User: The target is the archaeal cold-shock DNA-binding domain-containing protein CspA: MPQGTVKWFNRVKGFGFIEKEDGNDVFVHKSDVSGTIDEGDEVEYELGESPDGRACATNVSKVE

The starting antibody Fv, numbered sequentially along its heavy (HC) and light (LC) chains, is: VH: QVQLVQSGAEVKKPGASVKVSCKAFGYTFTDYDMHWVRQAPGQGLEWVGWIDPADVNTNYAQKFQGRVTMTRDTSISTAYMELSRLRSDDTAVYYCARNNIYWQKLDIWGQGTMVTVSS VL: DIQMTQSPSSVSASVGDRVTIACRASESVRDFLNWYQQRPGKAPQLLIYAASRLQSGVPSRFSGSGSGTDFTLTINSLQPEDFATYYCQQALADPDTFGGGTKLEIK

This is the structural model for those sequences.
Amino acid sequence: MPQGTVKWFNRVKGFGFIEKEDGNDVFVHKSDVSGTIDEGDEVEYELGESPDGRACATNVSKVE
Amino acid sequence: QVQLVQSGAEVKKPGASVKVSCKAFGYTFTDYDMHWVRQAPGQGLEWVGWIDPADVNTNYAQKFQGRVTMTRDTSISTAYMELSRLRSDDTAVYYCARNNIYWQKLDIWGQGTMVTVSS
Amino acid sequence: DIQMTQSPSSVSASVGDRVTIACRASESVRDFLNWYQQRPGKAPQLLIYAASRLQSGVPSRFSGSGSGTDFTLTINSLQPEDFATYYCQQALADPDTFGGGTKLEIK
Repeated sequence: MPQGTVKWFNRVKGFGFIEKEDGNDVFVHKSDVSGTIDEGDEVEYELGESPDGRACATNVSKVE
Repeated sequence: QVQLVQSGAEVKKPGASVKVSCKAFGYTFTDYDMHWVRQAPGQGLEWVGWIDPADVNTNYAQKFQGRVTMTRDTSISTAYMELSRLRSDDTAVYYCARNNIYWQKLDIWGQGTMVTVSS
Repeated sequence: DIQMTQSPSSVSASVGDRVTIACRASESVRDFLNWYQQRPGKAPQLLIYAASRLQSGVPSRFSGSGSGTDFTLTINSLQPEDFATYYCQQALADPDTFGGGTKLEIK
């Protein structure tokens, strides 16, 4: 499972970005997150694509 | 055919309430947020707020907090905006607009509902 | 709240002209900047999203550029149907805020 760090997350709008290990960002929406995440959280995720073609993180969960 | 169809024009007196409906066609209603945006005659666009029809989560612009309520009925794919304690400066066209949650774009707009508040 | 400043407030141009419209955010909105066209008496229509992406069905004479705080909408070779009011909108943070609009009038 790839791991990254939540770069920022807007809890009101429900989206943000995860910084991947290579330093590039990937979009994440709350509908693809188990539980809650915030800036600085370590997460594991899969790379995927939204229904309308945005590259995004899926199956996102906080690393304990 | 994706479209949003809003309820008809309303004329109200100050102090009254208005409830505008917005029926969605041609897409899965609960997959998109619904935003409400208003436009006073001759003026620009002003964001009112949004509702997530899946979980009924809402957020409103501060100036409408306490006077606006957004609801929905998923069985008929319809969103509602109710504005209470109306005053003359609430006279505007009220639009519903579908928000794509992944791109944050308002890609489909209703035709608008004119609400006129006059004594 | 993120304030959106749009300039000019109006512009007069001829069919075939190239027009640019500027939008500035009071703080970075990354690429969450959309452009809308509103013809008189009509609902707004999405033209550009994510700063530079063309919405499906929108003519290629429309283009958007910029990121962060400074954004531009460009219309190449104006057509009669392009005389309308244009709004930018940031969608990074609630409340979503619109620019004040740019009215494009026929010269």

Expert: All structures and changes in binding here are predicted, not measured.

User: If we make HC I101H and LC A91W, do we lose affinity?

Expert: Yes, predicted affinity falls. Histidine rests against target H29 as isoleucine did, and tryptophan leans on target F15, which alanine only grazed. LC F32 gains target W8, but LC L92 loses target F15 and LC R30 loses target F17, so the added bulk may displace its neighbours. The start remains the running best.

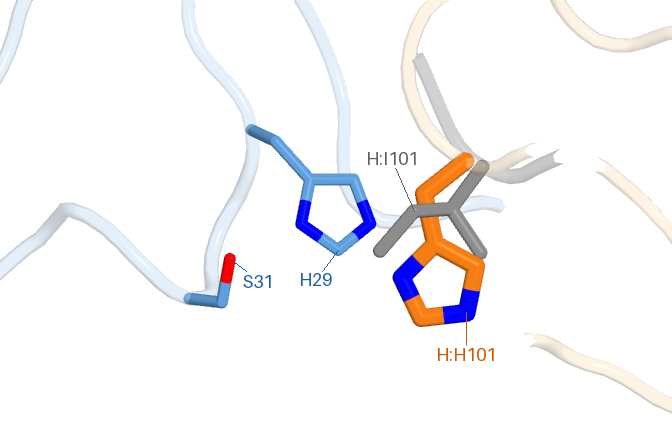
HC I101H is shown with the old side chain gray, the new one orange, and target H29 and S31 blue. The close-ups each come from a single predicted structure, whose polar contacts are dashed; the description keeps to bonds found in a majority of the models.

User: Does the variant with HC N59D and HC Y102A hold on more tightly?

Expert: Seemingly not; its modelled grip loosens, and both swaps are dropped. The tyrosine lay against target F27, H29, S50 and P51 and hydrogen-bonded to target S31 and D32. Alanine hardly reaches that surface. HC 59 touches target V12 either way, so the missing ring is the likelier cause.

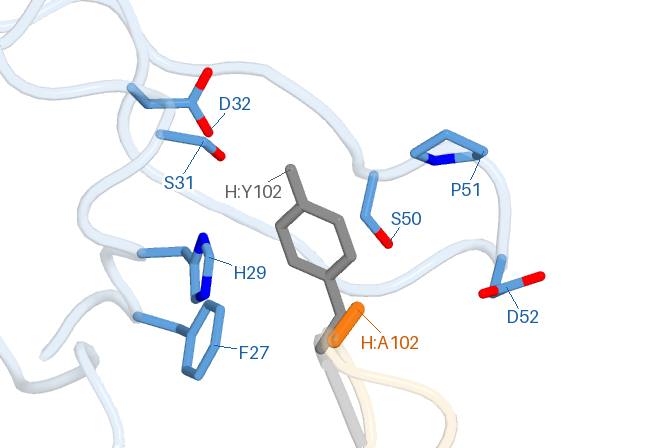
HC Y102A is shown with target F27, H29, S31, D32, S50 and P51.

User: Hypothetically, would HC N100Y with HC W103E make binding worse or better?

Expert: Worse, by prediction, so neither stays. Both positions give up hydrogen bonds to target D52, and the new tyrosine meets target P51 instead. Glutamate forms a salt bridge with target R54 but also sits near the negative target D52, which may offset that gain.

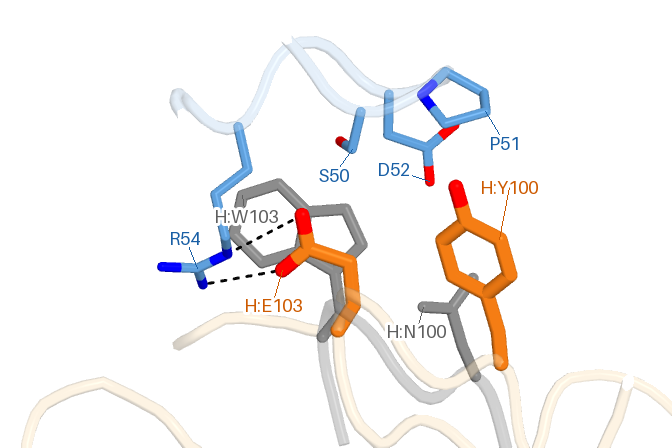
HC W103E and N100Y are shown with target S50, P51, D52 and R54.

User: If the binder carried HC N100G and LC R30K, would binding get stronger?

Expert: No, it is expected to stay about the same, and the start is retained. Glycine loses the hydrogen bond to target D52. Lysine trades arginine's contact with target F17 and salt bridge to target D25 for a place against target W8. The old contacts may be dispensable, or the changes may cancel.

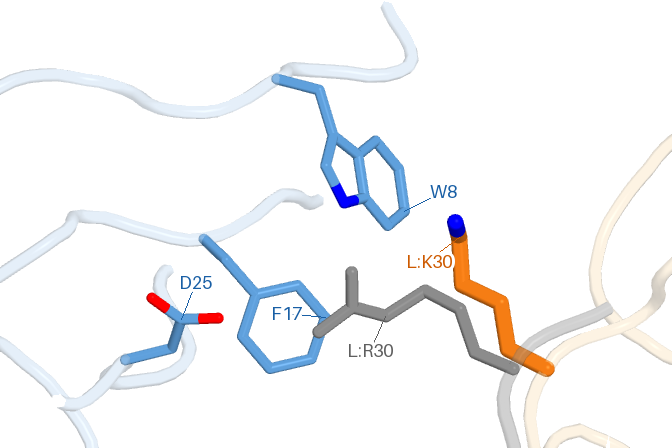
LC R30K is shown with target W8, F17 and D25.

User: If we make LC A91S and LC L92F, do we lose affinity?

Expert: No, we gain predicted affinity, and this becomes the running best. Serine, like alanine, only brushes target K13 and F15. Phenylalanine loses leucine's contact with target F15 but keeps target W8 and the backbone hydrogen bond to target N10. An aromatic ring may suit that tryptophan better, though this step cannot separate the swaps.

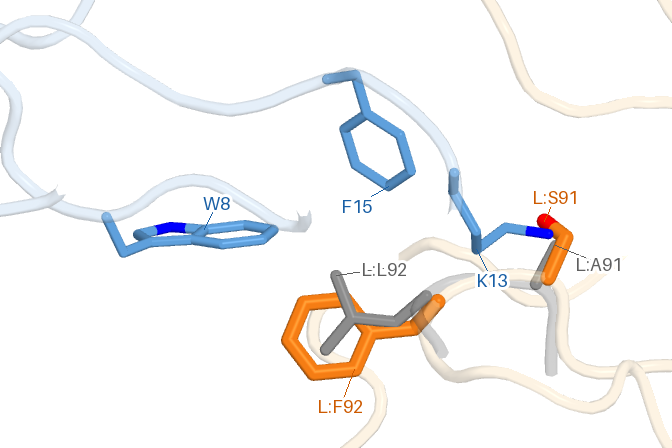
LC L92F and A91S are shown with target W8, K13 and F15.

User: Does adding HC N100D and LC P95H tighten the hold?

Expert: Seemingly yes, in the prediction, and both carry forward. Their own contacts don't explain it: aspartate replaces a hydrogen bond to target D52 with a nearby like charge, and neither residue at LC 95 steadily touches the target. However, LC S91 and A93 gain backbone hydrogen bonds to target K13, suggesting that their loop settles more favorably.

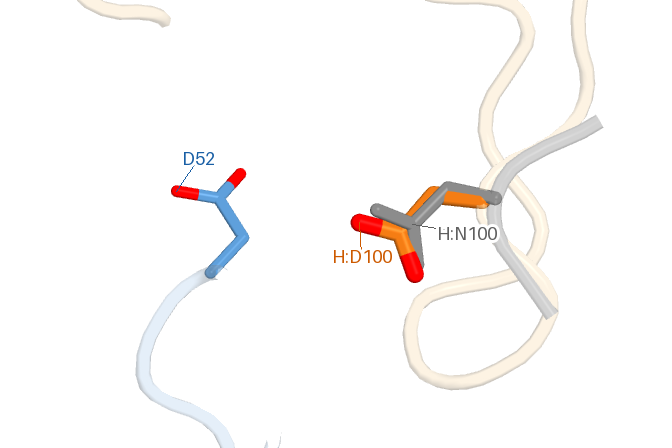
HC N100D is shown with target D52.

User: Would LC F32H make this binder worse or better?

Expert: Far worse, as computed, so it is discarded. Phenylalanine in this first LC loop spans target F15 and F17, whereas histidine keeps only the former. LC R30 also ends up near the like charge of target K7. A smaller, more polar ring probably covers this aromatic patch poorly.

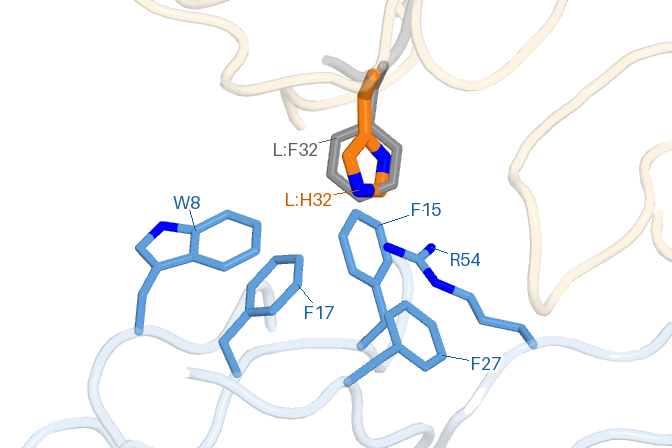
LC F32H is shown with target W8, F15, F17, F27 and R54.

User: With HC W103Y and LC D94V, would binding get stronger?

Expert: No, it is predicted to weaken, and neither is kept. Tyrosine still lies against target D52 and R54, but its hydrogen bond goes to the backbone of the latter, where tryptophan's went to the former. Valine touches target V12 as aspartate did. The smaller ring or the lost charge could be responsible.

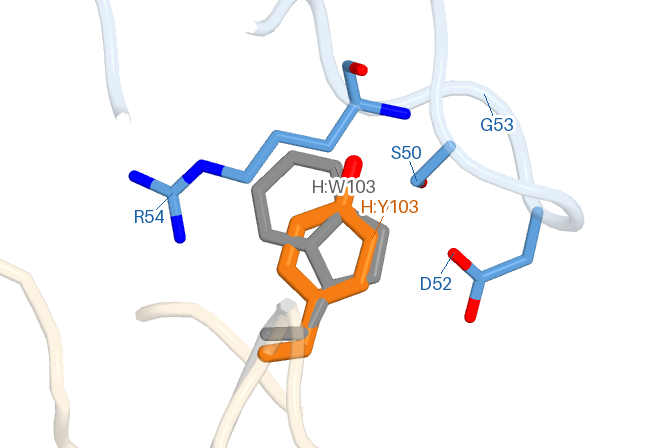
HC W103Y is shown with target S50, D52, G53 and R54.

User: If we make HC Y102L, do we lose affinity?

Expert: Yes, predicted affinity falls sharply, so tyrosine stays. Leucine retains target F27 and S50 but loses target H29, P51, R54 and C56, along with the hydrogen bonds to target S31 and D32. This site apparently needs both a broad ring and a polar tip, and leucine offers neither.

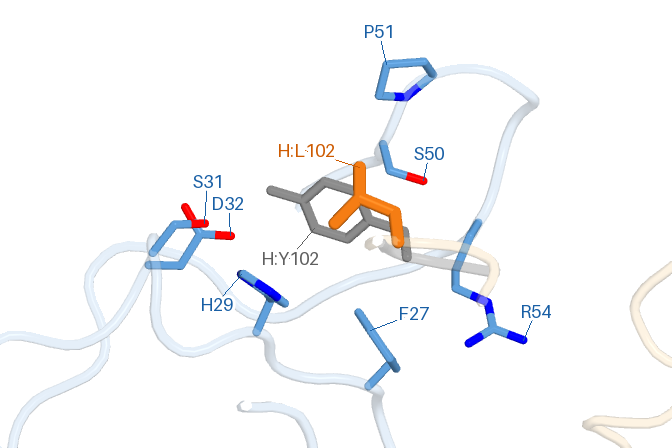
HC Y102L is shown with target F27, H29, S31, D32, S50, P51 and R54.

User: Does the variant with HC D100Y and HC Q104W hold on more tightly?

Expert: Seemingly not; its modelled grip loosens greatly, and it is set aside. Tyrosine replaces the like-charge pairing with hydrogen bonds to target D52, and tryptophan adds target K13 to glutamine's contact with target F15. Yet HC Y102 loses its hydrogen bond to target D32. Two bulky additions may disturb how the third HC loop sits, despite their new contacts.

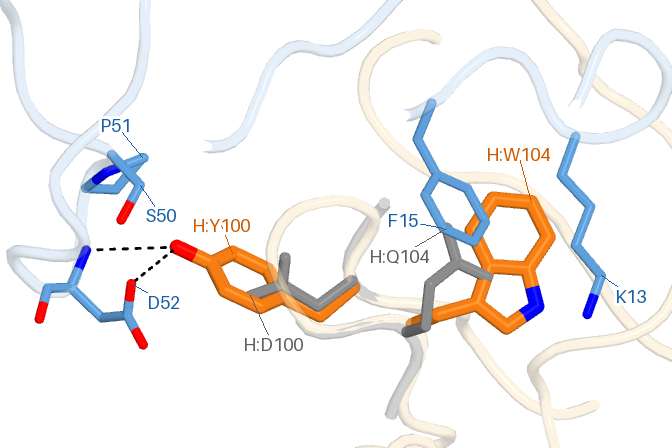
HC Q104W and D100Y are shown with target K13, F15, S50, P51 and D52.

User: Hypothetically, would HC K105R be worse for binding or better?

Expert: Worse, the prediction says, so lysine stays. Both side chains form a salt bridge with target D52, and HC N59 gains contact with target V12, so the contacts don't explain the loss. Arginine's broader charged group may fit less comfortably.

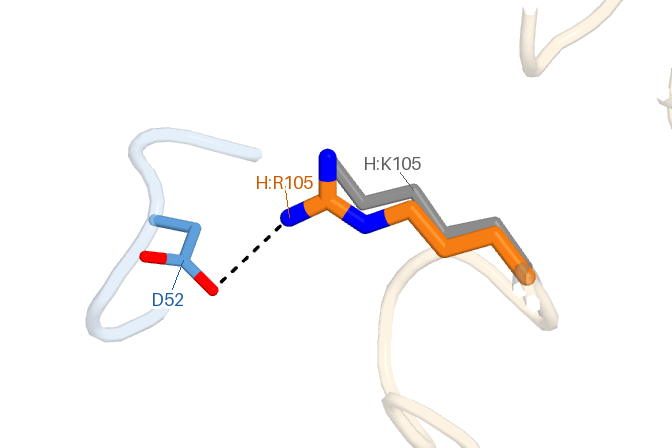
HC K105R is shown with target D52.

User: If the binder carried HC I101V, would binding get stronger?

Expert: Yes, it is expected to strengthen, and valine joins the running best. One carbon smaller, it still rests against target H29, while HC D52 in the second HC loop gains a salt bridge to target K30. The trimmed side chain may let that loop approach more closely.

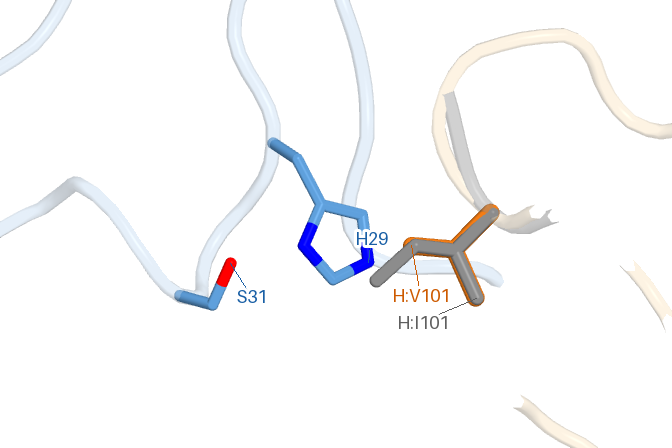
HC I101V is shown with target H29 and S31.

User: Do HC Y102Q and LC R30L together cost us affinity?

Expert: Yes, computed affinity drops steeply, and both are left behind. Of the tyrosine's contacts, glutamine keeps only target S50 and the backbone hydrogen bond to target R54. Next door, HC W103 loses its bond to the backbone of target D52. Leucine meets target W8 as arginine did, so the tyrosine's removal is the main suspect.

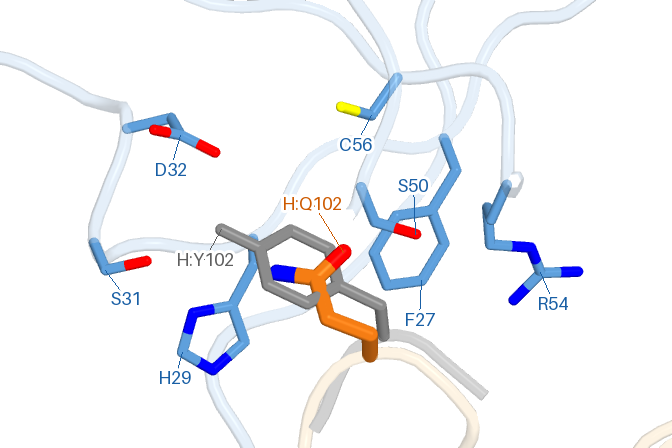
HC Y102Q is shown with target F27, H29, S31, D32, S50, R54 and C56.

User: Does the variant with HC V101I and HC Q104M grip more tightly?

Expert: Seemingly not; its predicted hold loosens, and the running best stands. HC 101 still touches target H29, and HC 104 still touches target F15. Restoring isoleucine undoes an earlier gain and could account for the loss, leaving methionine's effect unclear.

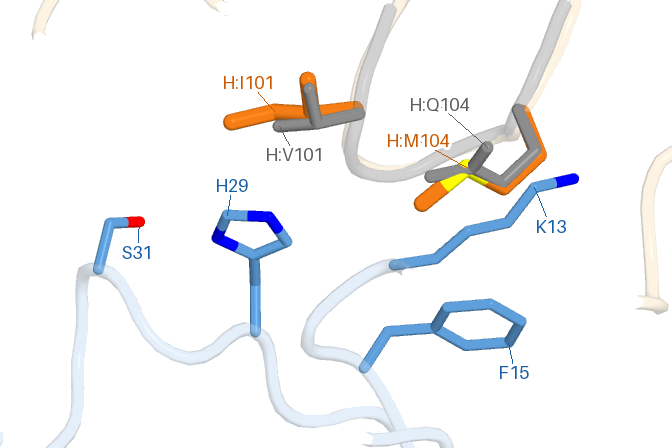
HC V101I and Q104M are shown with target K13, F15, H29 and S31.

User: Would LC A93T with LC D94S make binding worse or better?

Expert: Neither, as modelled, so they are not adopted. LC 93 keeps its backbone hydrogen bond to target K13 and LC 94 stays against target V12, although LC R30 leaves target W8. A backbone bond needs no particular side chain, which may explain some of this tolerance.

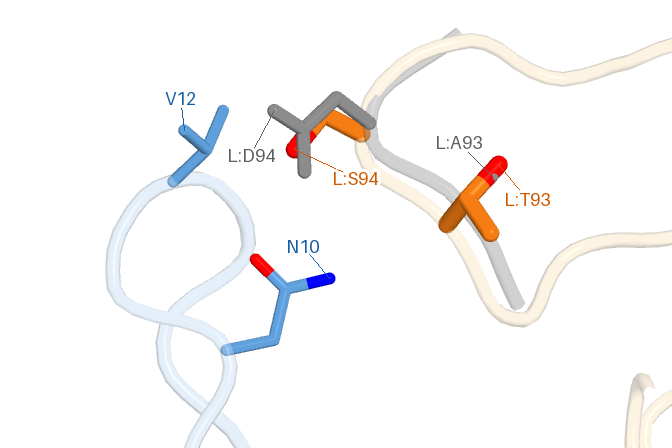
LC D94S and A93T are shown with target N10 and V12.

User: Which design comes out best overall?

Expert: The one carrying HC N100D and I101V with LC A91S, L92F and P95H. It is predicted to bind far better than the start, with a confidently modelled interface: VH: QVQLVQSGAEVKKPGASVKVSCKAFGYTFTDYDMHWVRQAPGQGLEWVGWIDPADVNTNYAQKFQGRVTMTRDTSISTAYMELSRLRSDDTAVYYCARNDVYWQKLDIWGQGTMVTVSS VL: DIQMTQSPSSVSASVGDRVTIACRASESVRDFLNWYQQRPGKAPQLLIYAASRLQSGVPSRFSGSGSGTDFTLTINSLQPEDFATYYCQQSFADHDTFGGGTKLEIK

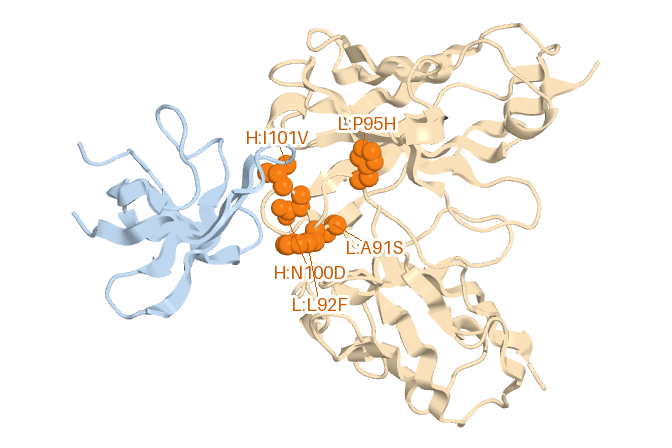
The whole final complex is shown with the target pale blue, the binder pale orange, and side chains that differ from the start as orange spheres.

User: What does this target want from a binder?

Expert: The predictions favor two aromatic anchors above all: tyrosine at HC 102, lying against target F27 and H29 while bonding to target S31 and D32, and phenylalanine at LC 32, across target F15 and F17. Around them, they favor compact valine at HC 101 and lysine over arginine at HC 105, opposite target D52.

The favored design also sets HC W103 against target D52 and R54, LC F92 against target W8, and the third LC loop's backbone against target K13, though support for these comes from paired swaps. LC 30, 93 and 94 appear to tolerate modest changes.

The predictions argue against giving either anchor a smaller side chain. More tentatively, they disfavor large rings at HC 100, HC 104 and LC 91, and an acid at HC 103, each of which appears only in pairs computed to bind more weakly.